# Side-chain substitutions in a minibinder against a DUF2787 protein

The target was a DUF2787 domain-containing protein from the Vibrio harveyi group.

Target sequence: MSTLNVTSLPLPVSTPFLQLLNQHCQTPLALKATRQRLTLRFRHKSYSVESGGCHSVDIGLTITDKANVTIIYITDFAYVGKHYPASKCYIDFDFRHQLYFTVDTGWQRIQPSEVERLYRMWETRFIEHVQKERYDGIELIV

Starting minibinder sequence: MELSEAQKRALHKAQMKELRRLGRKHLASGDAMDFRRFRRFAVNAIFESDSPAFKREVFEYFEKVVEIMLAQ

Predicted complex (target, then binder):
């Protein structure tokens, strides 16, 4: 059984989150892919300005030749704007380059302790949505 | 089938041209979706190459764009 190898992360990724990634990456790991870059996408298909719902989430990953999985980035998308909403980047955590984005702050370098609360709040809500099966479109995109 | 050294140089030159285009577009728009496109291209270029010199060139340009972005 292949396991996710996660080292030197700039954000406090939880064990439940790593377990979730491992569960959804089993197919590419079982295929003994060499090096791959993947996006794991979670969608709530009825999410709209009118009905609300769960924001879409993209998790960028790489798989190495030893079947290790590395998080590159996490993007959370929302409709932003009052009259002409378009689904846009709402939050982005860039693990590779140690940057984060919110609509309120813009892009920032990840600094110790300043972004940890935001990340933990986001991750907790995301895991809750997965556990409650709020996402009805989950796909691996290469 | 392996690319020749001349083909690799041509590929890397084309990738740097596109990377610069995407970086300038992001800096002009200030749109986070343009940054995501710029980042995706850079990540893919580095991942797909076996050339340390090319990877360094991509990384250096990416960081230059980030520094400009953060100064705005």
């Amino acid at each position: 059984m292949s396991t996710l190898n996660v080292t030197s992360l700039p954000l406090p990724v939880s064990t439940p989150f790593l377990q979730l990634l491992n569960q959804h990456c089993q197919t590419p790991l079982a295929l003994k892919a060499t090096r791959q870059r993947l996006t794991l996408r979670f969608r709530h298909k009825s999410y709209s300005v009118e009905s609300g719902g769960c924001h879409s989430v993209d998790i960028g990953l790489t798989i190495t030749d030893k079947a290790n999985v590395t998080i590159i980035y996490i993007t959370d998308f929302a409709y932003v704007g009052k009259h002409y909403p378009a689904s846009k980047c709402y939050i982005d955590f860039d693990f590779r380059h140690q940057l984060y984005f919110t609509v309120d702050t813009g892009w920032q370098r990840i600094q110790p302790s300043e972004v940890e609360r935001l990340y933990r709040m986001w991750e907790t809500r995301f895991i809750e949505h997965v556990q409650k099966e709020r996402y009805d479109g989950i796909e691996l995109i290469v | 089938m392996e690319l020749s050294e001349a083909q690799k140089r041509a590929l890397h030159k084309a990738q740097m041209k596109e990377l610069r285009r995407l970086g300038r577009k992001h800096l002009a728009s200030g749109d986070a979706m343009d940054f995501r496109r710029f980042r995706r291209f850079a990540v893919n270029a580095i991942f797909e190459s076996d050339s340390p010199a090319f990877k360094r060139e991509v990384f250096e340009y990416f960081e230059k764009v980030v520094e400009i972005m953060l100064a705005q």

Nothing here was measured experimentally; all structures and binding effects are computational predictions.

## Aromatic side chains facing target W107 and H97

The first variant carried F35Q, in helix 2 of the binder, and was expected to be a far weaker binder than the starting design. Binder F35 had rested against target W107, a strand residue. With glutamine there, the binder could not be placed on the target with confidence. A flexible polar amide was probably a poor replacement for a phenyl ring against the broad face of a tryptophan. The starting design remained the running best.

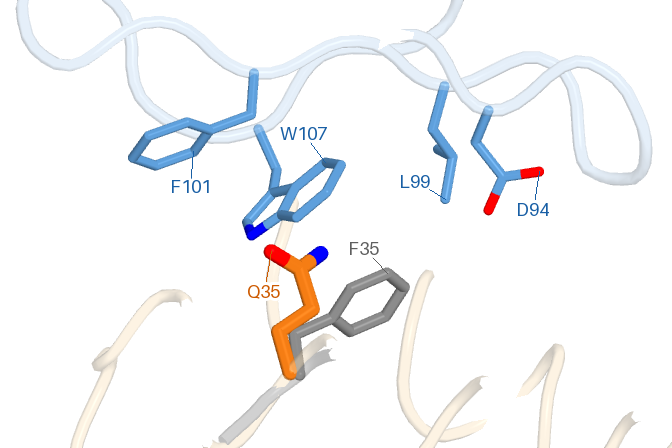
F35Q overlaid on the earlier pose, with the old side chain in gray, the new one in orange and target D94, L99, F101 and W107 in blue. Here and below, any dashes link polar atoms that lie close in one sampled model; the text counts only contacts that most of the models share.

With F62Y, in helix 3, the modelled interaction got much weaker. Binder F62 had lain against H97 in a target loop, and the variant had no reliable binding arrangement. Tyrosine differs from phenylalanine only by a hydroxyl, so the site may have lacked either room or a hydrogen-bond partner for that group.

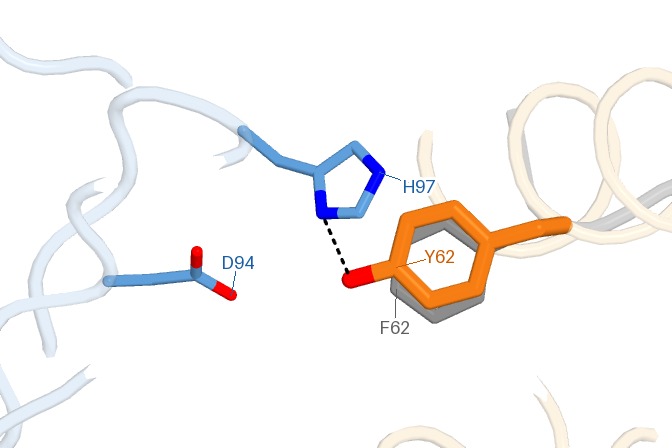
F62Y beside target D94 and H97.

The double substitution F62R/E63L, also in helix 3, was expected to give a far weaker binder. It removed the ring next to target H97 together with the carboxylate that had formed a salt bridge with target R109, and no dependable complex emerged. Adding positive charge and removing negative charge near a target arginine was plausibly unfavorable, although the cost could not be divided between the substitutions.

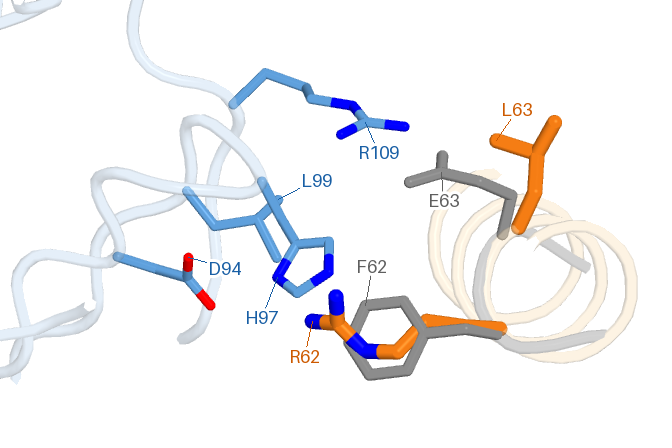
F62R/E63L superimposed on the earlier pose, with target D94, H97, L99 and R109.

## Helix 2 across the target strands

R39H/F62W changed a position in each of helices 2 and 3, and the modelled interaction got far weaker. Binder R39 had lain along target Y73 and D94 while forming salt bridges with target D92 and D94. Histidine is shorter and mostly uncharged, so it was unlikely to serve that acidic pair, and tryptophan may have been too bulky beside target H97. The variant's placement was uncertain, and either substitution could have been responsible.

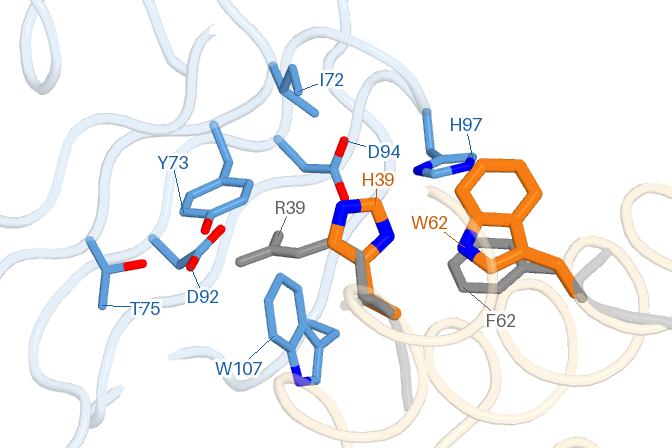
R39H/F62W overlaid on the earlier pose, near target Y73, D92, D94 and H97.

A variant with R39H/N44E, both in helix 2, was expected to be a much weaker binder. Along with the arginine at binder position 39, it gave up N44, which had touched and hydrogen-bonded to target R37. Glutamate could in principle pair with R37, but there was no trustworthy structure in which to check. The recurrence of R39H cast suspicion on that substitution without isolating it.

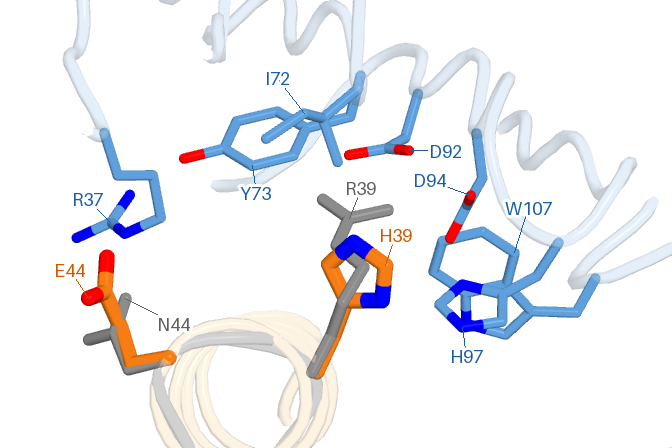
R39H/N44E set on the earlier pose, with target R37, Y73, D92 and D94.

A32L, in helix 2, made the modelled interaction far weaker. The methyl group of binder A32 had fitted against target C89 and F101, whereas the leucine variant found no convincing position on the target. Both side chains are nonpolar, which pointed to size: the helix probably ran too close to the strands here to admit a long, branched group.

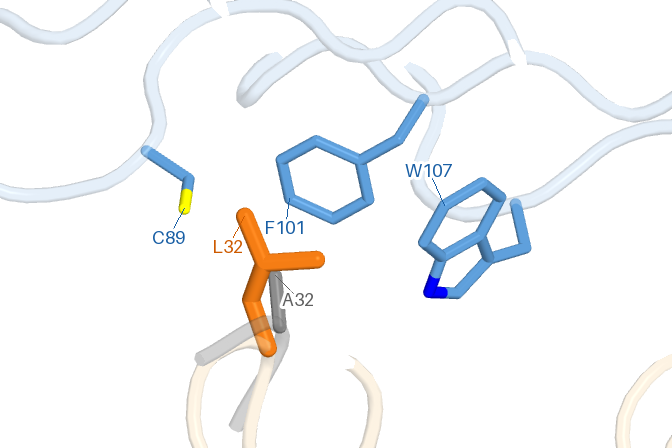
A32L among target C89, F101 and W107.

M1H/R40E altered the binder's N terminus and helix 2, and the variant was expected to be a stronger binder. Neither methionine nor histidine at position 1 kept a lasting contact with the target. Binder R40 had only grazed target T39 and Y73, while E40 formed a salt bridge with target R37 and a hydrogen bond to target Y73. Binder N44 lost its own hydrogen bond to R37.

Replacing a positive charge with a negative one near a target arginine was the likelier source of the gain, though R40E was not tested alone. Both substitutions were carried forward in the new running best.

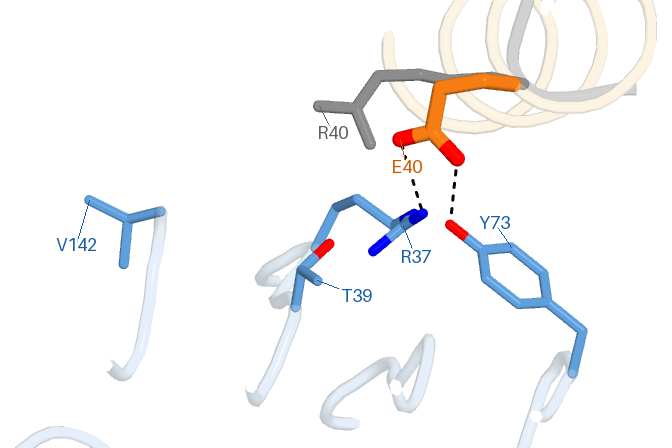
R40E with target R37, T39, Y73 and V142.

On that background, R36L in helix 2 made the modelled interaction much stronger. Binder R36 had looked well engaged, with salt bridges to target D58 and D92, a hydrogen bond to target T75, and packing against target T75, F77 and C89. Leucine gave up the polar bonds, kept the packing and also reached target W107. Elsewhere, binder R39 gained a hydrogen bond to target T75, and binder F47 left target Q36 and picked up target R96.

The patch formed by target F77, C89 and W107 is largely nonpolar. Burying a charged group there may have cost more in lost hydration than the salt bridges repaid, a cost that leucine avoids. R36L joined the running best.

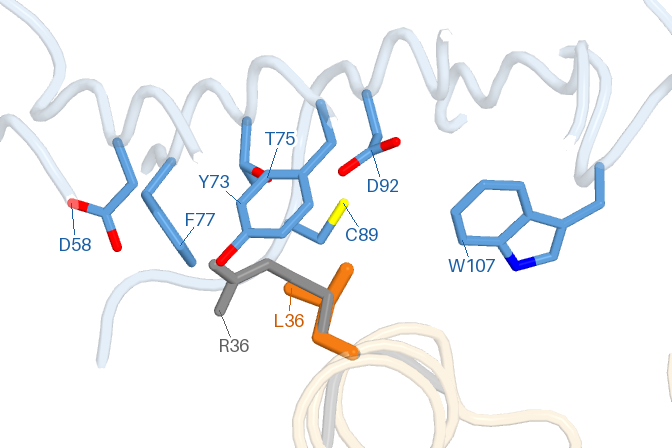
R36L surrounded by target D58, T75, F77, C89, D92 and W107.

## Charges near target R96, D92 and D94

F59E, in helix 3, was expected to yield a stronger binder. Binder F59 had made no persistent contact with the target, but E59 formed a salt bridge with R96 in a target loop. The gain came even though binder L36 lost touch with target T75. As at position 40, an acid had replaced a side chain that did little at the interface and had found a target arginine, which probably explained the result. F59E was kept, making the running best M1H/R36L/R40E/F59E.

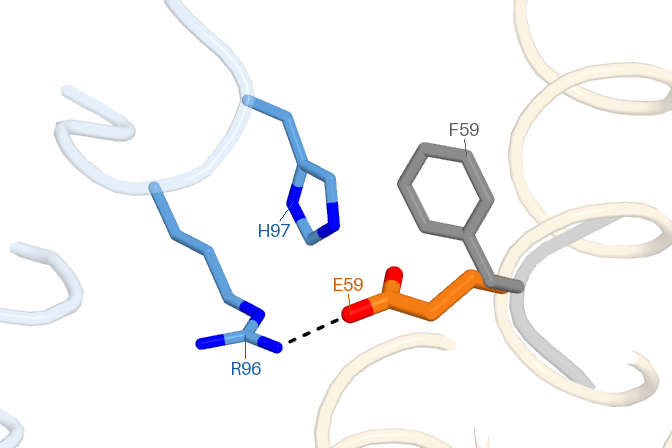
F59E next to target R96 and H97.

With R39S, in helix 2, the modelled interaction got far weaker. Serine has neither the charge to form salt bridges with target D92 and D94 nor the length with which arginine had covered target Y73, and the binder no longer docked reliably. This single substitution isolated the importance of binder R39, which the earlier pairs had only suggested. Unlike the arginines at binder positions 36 and 40, this one appeared well matched to its surroundings.

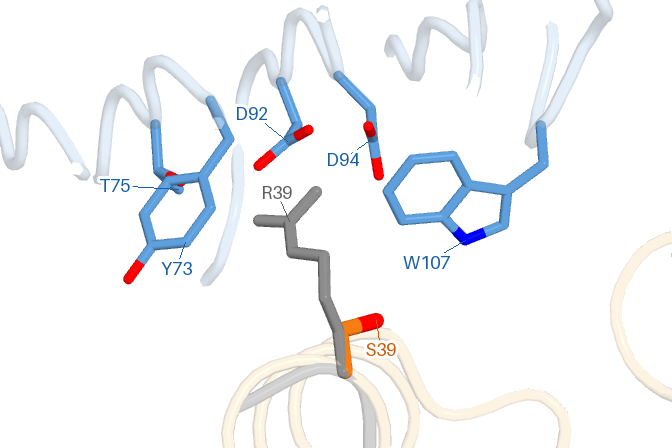
R39S overlaid on the earlier pose, with target Y73, T75, D92 and D94.

## Packing around target H97, L99 and W107

L70M, near the end of helix 3, left the modelled interaction about the same. Binder L70 had touched target L99, W107, Q108 and R109, and methionine retained only W107 and Q108. The narrower footprint carried no evident cost, perhaps because nonpolar cover of W107 was enough at this position. The running best kept its leucine.

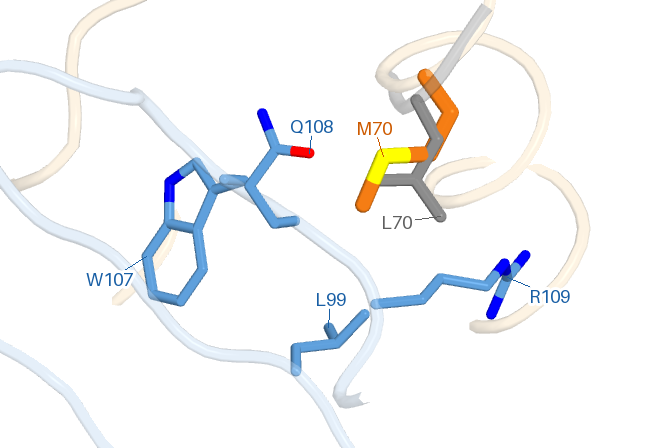
L70M alongside target L99, W107, Q108 and R109.

The helix 3 variant F62Q was expected to be a far weaker binder. Where phenylalanine had leaned on target H97, glutamine held no stable contact, and the binder shifted on the target. The salt bridges from binder E59 to target R96 and from binder E63 to target R109 disappeared, as did the contact between binder F47 and target T62. Read together with F62Y, this suggested that a closely fitting, wholly nonpolar ring at position 62 helped align the rest of the interface.

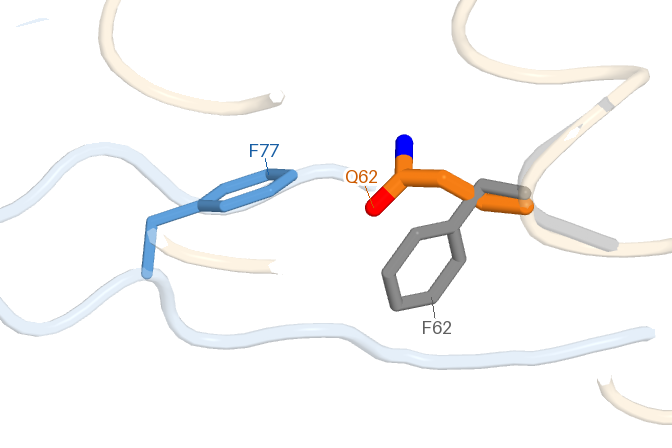
F62Q with the earlier binder superimposed on the variant's pose and target F77 drawn.

F35P, in helix 2, made the modelled interaction much weaker. Proline still touched target W107, as phenylalanine had, but binder A32 came away from target C89 and F101. Binder K55 also ceased to sit near the like-charged target R35, a relief that evidently did not compensate. Proline offers less surface than a phenyl ring and may have distorted the helix. Both replacements tried at position 35 were consistent with a need for a large nonpolar partner for target W107.

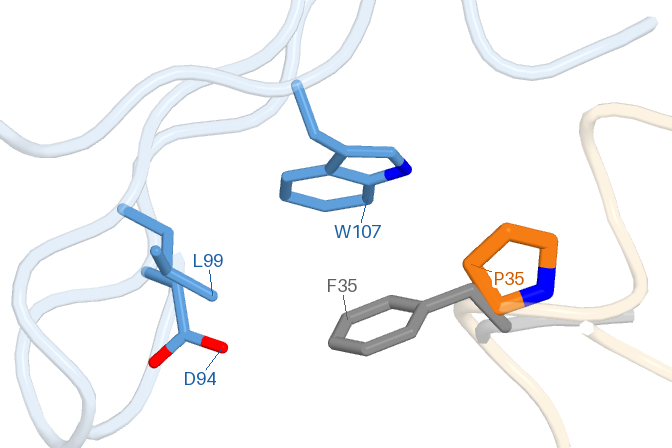
F35P near target D94, L99 and W107.

## Side chains opposite the target's basic loop and acidic pair

Under E59D, in helix 3, the modelled interaction was essentially unchanged. Aspartate preserved the salt bridge that glutamate had made with target R96. Binder R39 gained a contact with target H97, and binder K55 was no longer close to target R35, with no clear net effect. Charge seemed to matter more than length at position 59, and the running best stayed as it was.

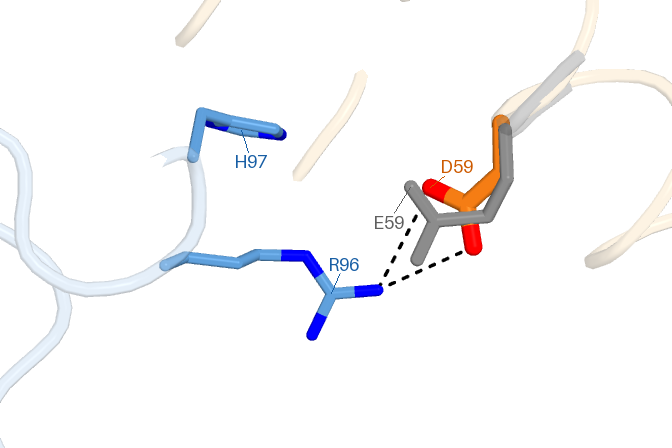
E59D facing target R96 and H97.

R39L/E59K, spanning helices 2 and 3, was expected to produce a much weaker binder. Leucine removed the charge that had paired with target D92 and D94, while lysine put a positive charge where glutamate had paired with target R96. No well-defined complex was obtained. Both substitutions plausibly spoiled the charge match, but their separate shares were unknown.

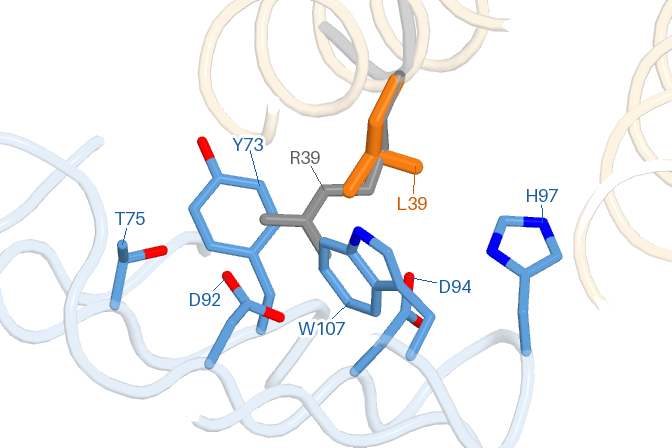
The R39L substitution overlaid on the earlier pose, with target Y73, D92, D94 and H97.

## Small side chains against target C89, F101 and I72

The helix 2 variant A32P was expected to bind about as well as the running best. Proline kept alanine's contacts with target C89 and F101, although binder L36 lost its contact with target W107. Its compact ring may have fitted where leucine had not. Position 32 also lies near the start of the helix, where proline is generally easier to accommodate than farther in, as at position 35. The substitution was not carried forward.

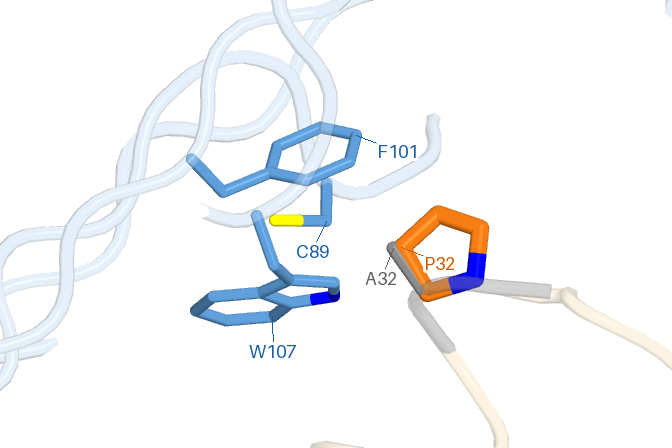
A32P with target C89, F101 and W107.

V43L, farther along helix 2, made no appreciable difference to the modelled interaction. Binder V43 had touched target I72, and leucine extended the contact to target R37 and Y73. The contacts did not explain why this wider packing brought no gain. Valine was retained.

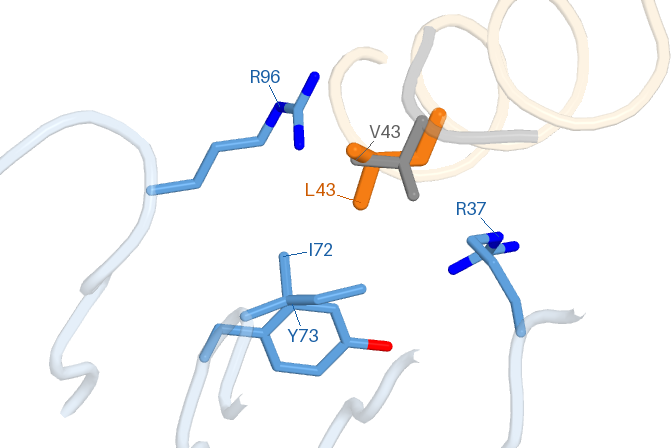
V43L beside target R37, I72, Y73 and R96.

## The whole interface

The best design overall was M1H/R36L/R40E/F59E. It was expected to be a far stronger binder than the starting design, and its interface was predicted with confidence.

Final sequence: HELSEAQKRALHKAQMKELRRLGRKHLASGDAMDFLRFREFAVNAIFESDSPAFKREVEEYFEKVVEIMLAQ

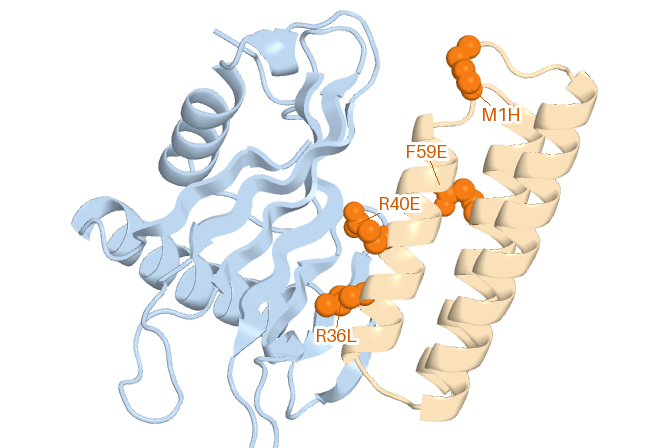
The final complex, with the target in pale blue, the binder in pale orange and the side chains that differ from the start as orange spheres.

The predictions favored a binder that covered the target's nonpolar strand surface at F77, C89, F101 and W107. On helix 2, that meant a compact residue at position 32 (alanine or proline), phenylalanine at 35 and leucine rather than arginine at 36. On helix 3, they favored phenylalanine at 62 against target H97. Binder positions 43 and 70 were more permissive, accepting valine or leucine and leucine or methionine, respectively.

Around this packing, the predictions favored complementary charges: arginine at binder position 39 for target D92 and D94, either acid at 59 for target R96, and probably glutamate at 40 for target R37 and Y73. Binder E63 paired with target R109 but was never varied alone. The changes to avoid in the binder, by these predictions, were a bulky residue at 32, glutamine or proline at 35, loss of the long positive side chain at 39, and added polarity at 62, even as little as a hydroxyl.